Minibinder variants against a Marinobacter plasmid stabilization system protein

This site on a plasmid stabilization system protein from Marinobacter posed a problem of mixed chemistry. Its helices and adjoining strand placed aromatic and aliphatic side chains among acids and lysines, so a binder had to cover nonpolar surface while leaving nearby charges either solvated or paired.

Target sequence: MHPLWKVEFSQKASSDFDDIILHTAENFGQHQAERYSRLIANCIKELSEYGPLHPLARNRPELIACAQSMRIQRQGQRAKHIVFFTAVTAPTTQKILILRLLHESMDFGEHL

Starting minibinder, 77 residues: MSEKKIFVLKLKIGLYVALGPPVTKKFVKLFMRYSDATEEERRRLRELMEEYERSGDKDEVSERILAVLRKVLEREQ

Co-folded model of the target and the binder:
């Protein structure tokens, strides 16, 4: 069992989630929004179990020093949103701070 | 609060329940206002939020808060 990293959401990431769910519900219905919410949750939980060394995590120093990204997916089926995060390590604490949840079409540099 | 915002709030709390971060006191208060939580569940959540603020083991109390929220969410589905 990998160490569990404590997950925290930035204010902007919290708002990103709201926007994603509202958009999904408006365009695809509430059932799809519920399913997508669970997919997002499952991917972030997997990230918290593996930490910053998750096999799908990519370093993104060109955007922000120490930032990483991970695409939302399930069993190889890629979704349109990407999780941006940073790992924070203190002597007794391992934490994943979720910075943003951005659609793949967005200019990441303008939103980070 | 509109029905869409209540829907989003419930899914956000579900996200936090699944991932384990502590929810804020404001979050729990909004959830209690707009959910089908019983008066007993509302009383328990208020007690747990007070205990959370004074607890030296905040992770333990947070797990108990999340358990109540999960129970309400699962019943509403």
């Amino acid at each position: 069992m990998h160490p569990l990293w404590k997950v925290e959401f930035s204010q902007k990431a919290s708002s990103d989630f709201d926007d994603i769910i509202l958009h999904t519900a408006e365009n695809f219905g509430q059932h799809q929004a519920e399913r997508y919410s669970r997919l997002i949750a499952n991917c972030i939980k997997e990230l918290s179990e593996y930490g910053p060394l998750h096999p799908l995590a990519r370093n993104r120093p060109e955007l922000i020093a120490c930032a990483q990204s991970m695409r939302i997916q399930r069993q190889g089926q890629r979704a349109k949103h990407i999780v941006f995060f940073t790992a924070v390590t203190a002597p007794t604490t391992q934490k994943i701070l979720i910075l943003r949840l951005l659609h793949e079409s967005m200019d990441f540099g303008e939103h980070l | 609060m509109s029905e869409k915002k209540i829907f989003v709030l419930k899914l956000k709390i579900g996200l936090y329940v699944a991932l384990g971060p502590p929810v804020t006191k404001k979050f729990v208060k909004l959830f209690m206002r707009y959910s089908d939580a019983t008066e007993e569940e509302r009383r328990r959540l208020r007690e747990l939020m007070e205990e959370y603020e004074r607890s030296g083991d905040k992770d333990e109390v947070s797990e108990r808060i999340l358990a109540v929220l999960r129970k309400v969410l699962e019943r509403e589905q």

The binder met the target mainly through its first helix. Each variant was built on the best design so far, called the template, and compared with it. All structures and effects came from computation, and none was measured experimentally.

Variant 1. Alanine was put in place of Lys12 in binder helix 1. The lysine had hydrogen-bonded to target Ser14, lain against Phe17 and formed a salt bridge with Asp18. The mutation was predicted to weaken binding and was dropped. No reliable pose emerged, but a methyl group presumably could not replace the polar interactions.

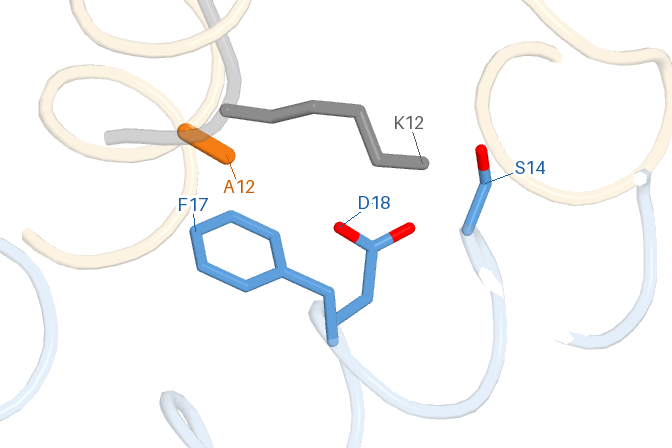
Alanine in place of binder Lys12 near target Ser14, Phe17 and Asp18, with the old side chain gray, the new one orange and target residues blue. Each close-up shows one of several predicted models, with close polar atoms joined by dashes; a bond that most other predictions lack is treated as absent in the text.

Variant 2. Helix 1 received valine in place of Leu11 and leucine in place of Lys12. Leu11 had touched target Ile21 and Glu34, and Lys12 had engaged Ser14, Phe17 and Asp18. A large predicted loss left the template unchanged. The complex could not be modelled with confidence. Shorter reach at position 11 and loss of a polar partner for target Asp18 may both have contributed.

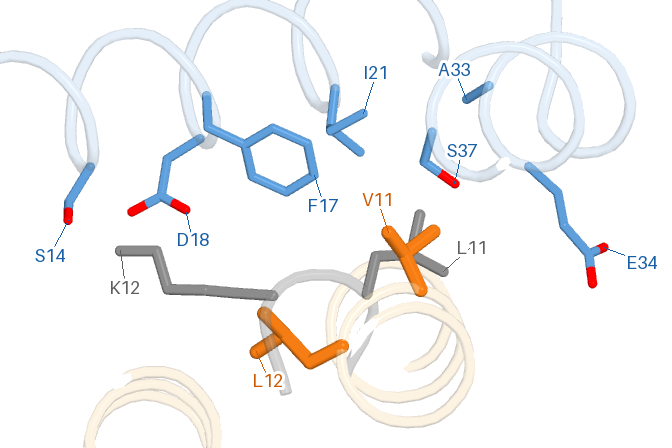
Valine in place of binder Leu11 and leucine in place of Lys12, with target Phe17, Asp18, Ile21 and Glu34.

Variant 3. Isoleucine went in place of Leu19, which sat at the end of helix 1 against target Phe9, Ile44 and Lys45. This variant outperformed the template in silico and replaced it. Ile19 kept those neighbours and added target Val7 and Ala41, suggesting that a branched aliphatic side chain suited this patch between strand and helix.

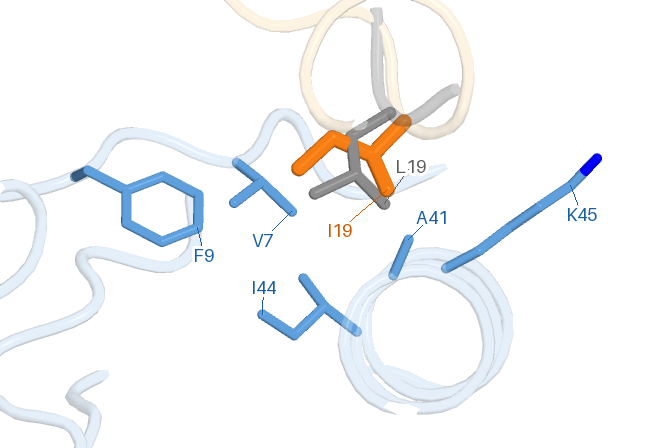
Isoleucine in place of binder Leu19 among target Val7, Phe9, Ala41, Ile44 and Lys45.

Variant 4. Glutamate in place of Lys5 was combined with leucine in place of Ile19. Lys5, early in helix 1, had made no lasting target contact, whereas Ile19 had touched target Val7, Phe9, Ala41, Ile44 and Lys45. The pair gave a predicted gain and was carried forward. Glu5 also lacked a steady partner, Leu19 kept all those neighbours except Ala41, and binder Pro21 now met target Phe9. Only Glu5 distinguished this design from the start, so it appeared helpful, although no direct contact explained why.

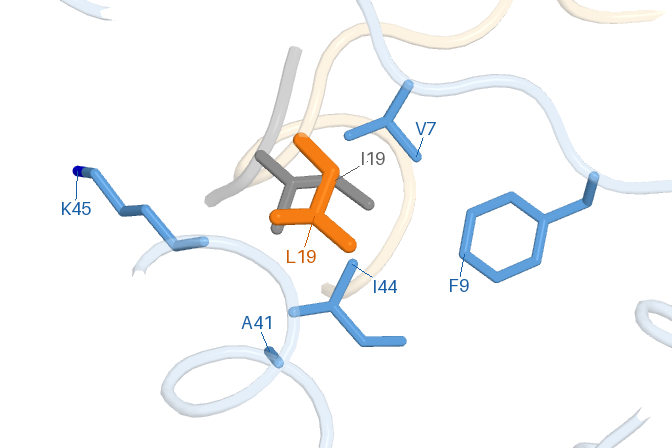
Leucine in place of binder Ile19, with target Val7, Phe9, Ala41, Ile44 and Lys45.

Variant 5. Helix 1 took tyrosine in place of Phe7 and methionine in place of Leu15. Phe7 had rested on target Ala25, Gln30, Ala33 and Glu34, and Leu15 on Phe9, Phe17 and Ala41. Binding was predicted to weaken greatly, and neither mutation was kept. Without a dependable structure, the possible cost of burying a hydroxyl could not be separated from that of a more flexible chain at position 15.

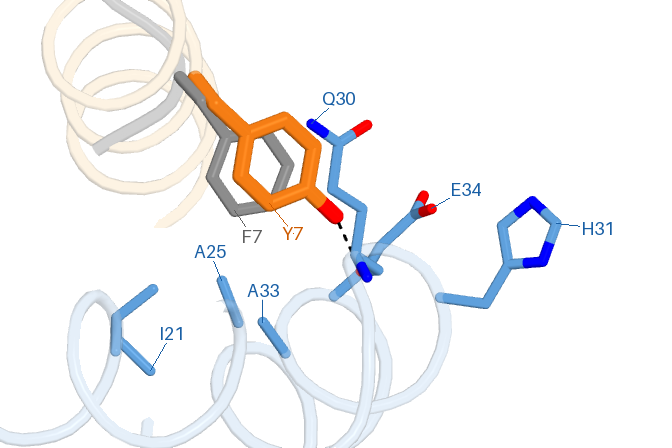
Tyrosine in place of binder Phe7 near target Ala25, Gln30, Ala33 and Glu34.

Variant 6. Threonine was tried in place of Lys12, which had hydrogen-bonded to target Ser14, touched Phe17 and paired with Asp18. The variant underperformed badly in silico and was set aside. Its placement on the target was uncertain. Polarity alone seemed insufficient: threonine holds its hydroxyl close to the backbone, perhaps out of reach of Asp18, and its beta-branching suits helices poorly.

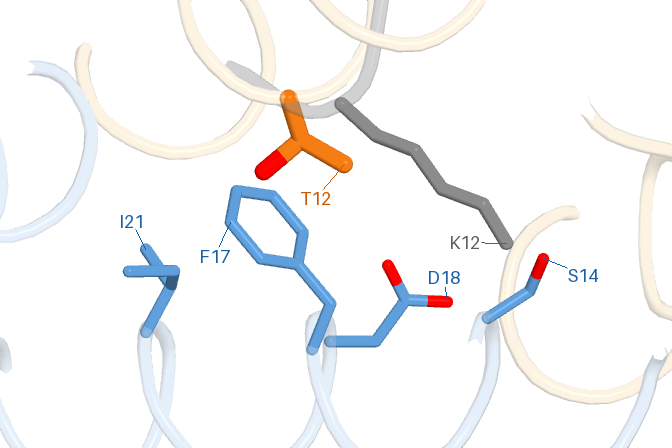
Threonine in place of binder Lys12 beside target Ser14, Phe17, Asp18 and Ile21.

Variant 7. Opposite ends of helix 1 received phenylalanine in place of Lys4 and serine in place of Leu19. Lys4 had touched target Leu22 and formed a salt bridge with Glu26, while Leu19 had covered target Val7, Phe9, Ile44 and Lys45. The predicted loss was large, so the template stood. No trustworthy pose resulted. Removing the charge pair, leaving a small polar residue on a nonpolar patch, or both could have been responsible.

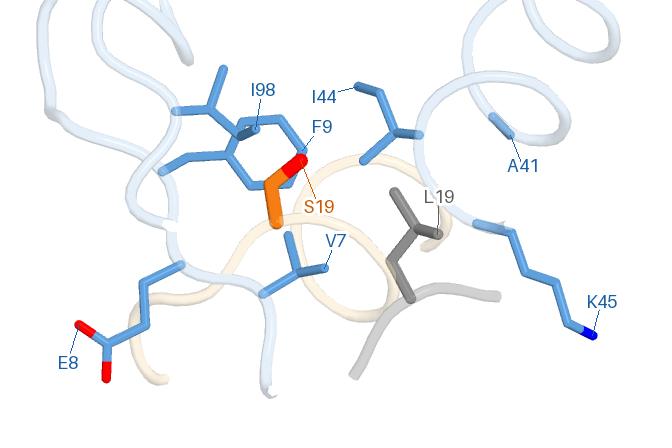
Serine in place of binder Leu19, overlaid on the template's pose near target Val7, Phe9, Ile44 and Lys45.

Variant 8. Arginine in place of Lys4 came with lysine in place of Arg33. Lys4 had contacted target Leu22 and Glu26, and Arg33, in binder helix 2, had no consistent target partner. Together they were predicted to weaken binding sharply and were discarded. The binding geometry was unresolved, and since both mutations preserved charge, the earlier contacts offered no clear explanation.

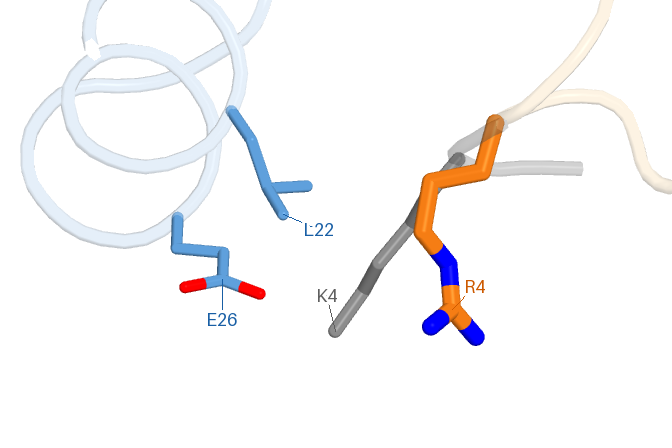
Arginine in place of binder Lys4, overlaid on the template's pose beside target Leu22 and Glu26.

Variant 9. This variant carried valine in place of Leu11 and methionine in place of Leu19. Leu11 had lain against target Ile21, Ala33, Glu34 and Ser37, and Leu19 against Val7, Phe9, Ile44 and Lys45. It fell far below the template in silico and was not retained. No convincing complex was obtained. Both replacements were nonpolar, which suggested that shape mattered at one or both positions.

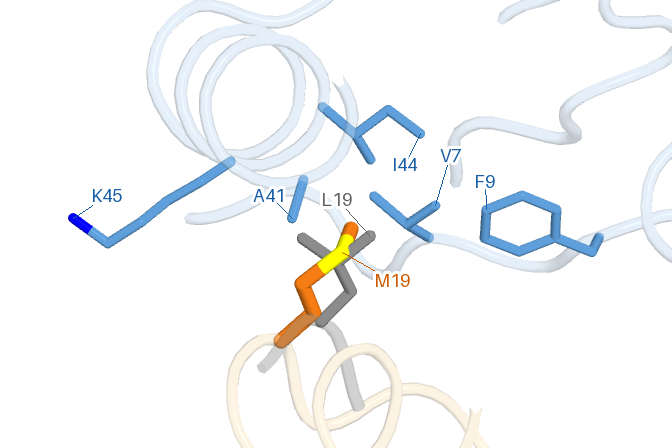
Methionine in place of binder Leu19 among target Val7, Phe9, Ala41, Ile44 and Lys45.

Variant 10. Arginine was put in place of Leu15, the helix 1 residue seated against target Phe9, Phe17 and Ala41. A large predicted loss followed, and leucine stayed. Although the new pose was unreliable, a likely cause was the cost of stripping water from a long, charged side chain among nonpolar neighbours.

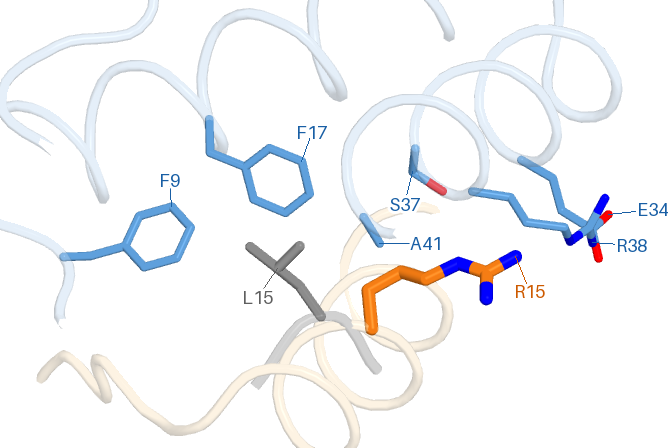
Arginine in place of binder Leu15, with target Phe9, Phe17, Arg38 and Ala41.

Variant 11. Binder helix 4 received glutamate in place of Asp59, which had formed a salt bridge with target Lys6. The variant underperformed in silico and was dropped. Glu59 instead touched and hydrogen-bonded to target His2, and binder Pro21 lost contact with target Phe9. The extra methylene apparently carried the same charge to a less useful position.

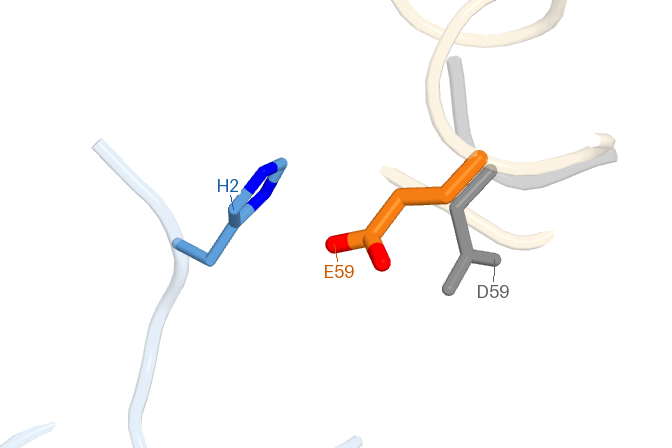
Glutamate in place of binder Asp59 beside target His2, with the template overlaid on the new pose.

Variant 12. Glutamate was introduced both in place of Leu19 and in place of Asp59. The leucine had contacted target Val7, Phe9, Ile44 and Lys45, and the aspartate had paired with target Lys6. Predicted binding weakened severely, leaving the template as it was. No pose could be assigned confidently. The loss exceeded that from Glu59 alone, suggesting that the largely nonpolar surroundings of position 19 disfavored a carboxylate despite nearby target Lys45.

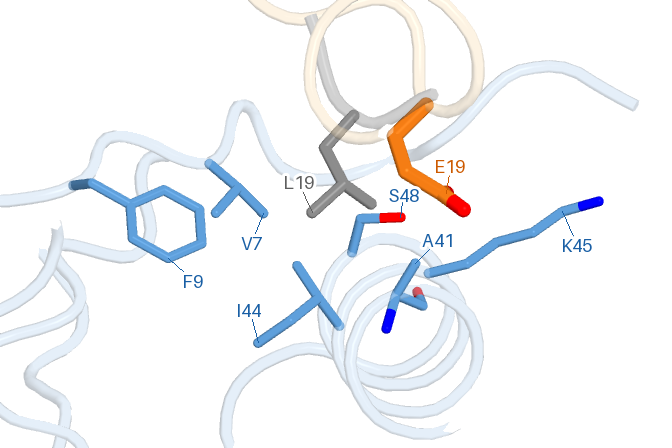
Glutamate in place of binder Leu19 near target Val7, Phe9, Ile44 and Lys45.

Variant 13. Alanine went in place of Pro21, which had touched target Phe9 from the loop after helix 1. This mutation was predicted to strengthen binding greatly and entered the template. Ala21 reached both Val7 and Phe9 of the target, and binder Pro22 gained contact with target Glu8, while binder Leu11 lost target Ser37. Removing the proline ring probably let the loop settle more closely along the target strand.

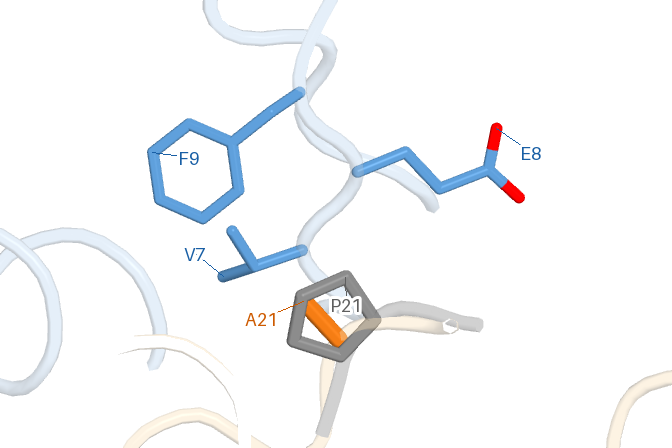
Alanine in place of binder Pro21 alongside target Val7, Glu8 and Phe9.

Variant 14. Asparagine in place of Lys12 was paired with proline in place of Thr24. Lys12 had engaged target Ser14, Phe17 and Asp18, and Thr24, in the binder loop, had no persistent target contact. The result was a predicted gain, and both mutations were kept. Asn12 lay against target Phe17 and Asp18, hydrogen-bonding to the latter, while Pro24 only grazed Ser14. Along helix 1, Lys4 traded target Leu22 for Ala25, Leu11 picked up contact with target Ile21 and Ala33, and Phe7 lost target Ala33 and Glu34. A neutral amide may have stood in for the salt bridge, and proline may have stiffened the loop, but neither was tested alone.

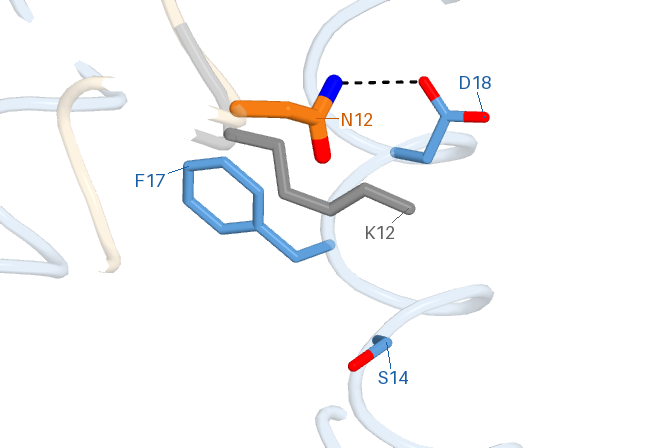
Asparagine in place of binder Lys12, with target Ser14, Phe17 and Asp18.

Variant 15. Asparagine was tried in place of Phe7, which by then touched only target Gln30. Predicted binding was essentially unchanged, and the template was retained. Asn7 also rested against Gln30, so the aromatic ring seemed dispensable in this pose.

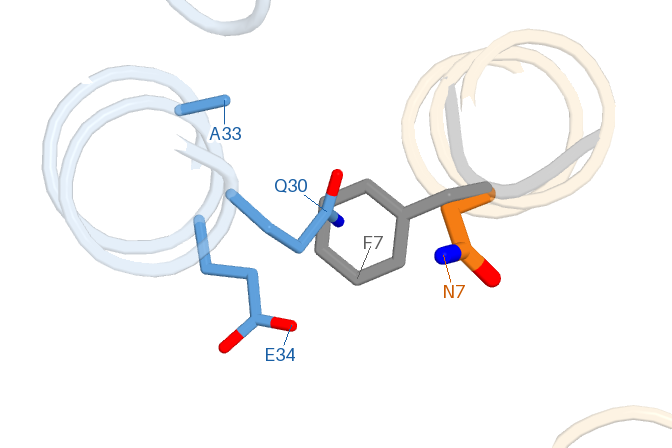
Asparagine in place of binder Phe7 near target Gln30, Ala33 and Glu34.

Variant 16. The binder took isoleucine in place of Val8 in helix 1 and alanine in place of Pro22 in the loop. Val8 had touched target Ile21 and Leu22, and Pro22 had touched Glu8. The variant ran about level with the template in silico and was not adopted. Ile8 kept the same neighbours, Ala22 had no steady contact, and binder Lys4 exchanged its packing against target Ala25 and Glu26 for a salt bridge with Glu26. These changes may have been minor or may have cancelled.

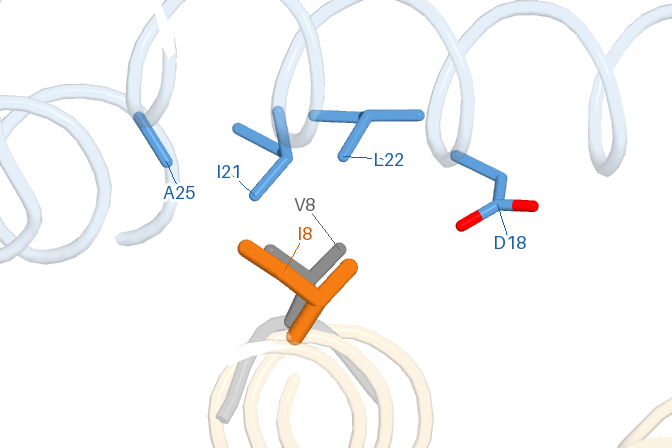
Isoleucine in place of binder Val8 beside target Asp18, Ile21, Leu22 and Ala25.

The best design was variant 14, which far outperformed the start in silico and had a confidently predicted interface. It carried glutamate in place of Lys5, asparagine in place of Lys12, alanine in place of Pro21 and proline in place of Thr24.

Final sequence: MSEKEIFVLKLNIGLYVALGAPVPKKFVKLFMRYSDATEEERRRLRELMEEYERSGDKDEVSERILAVLRKVLEREQ

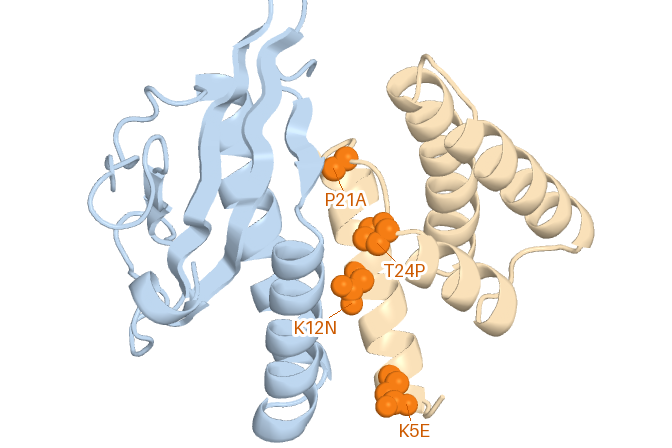
The final complex, with the target pale blue, the binder pale orange and side chains that differ from the start as orange spheres.

Overall, the predictions favored a helix with a branched aliphatic face: Leu11 against target Ile21 and Ala33, Leu15 against target Phe9, Phe17 and Ala41, and leucine or isoleucine at position 19 against target Phe9, Ile44 and Lys45. Binder Val8 extended this face over target Ile21 and Leu22, while binder Tyr16, never varied, touched target Phe9 and hydrogen-bonded to Ser14. Position 12 fared best with a hydrogen-bond donor that reached target Asp18, and position 7 tolerated a small amide in the final pose.

Along the target strand, the models favored alanine over proline at binder position 21, against target Val7 and Phe9, and aspartate over glutamate at position 59. In the final model, target Lys6 touched binder Asp59, hydrogen-bonded to the Gly20 backbone and formed a salt bridge with Glu63, although Asp59 also lay near the like charge of target Glu8. The predictions argued against arginine at binder position 15, glutamate at 19, and alanine or threonine at 12. Valine at 11, methionine at 15 or 19, serine at 19, leucine at 12, tyrosine at 7 and replacements of Lys4 were disfavored only in paired mutations, so their individual costs remained uncertain.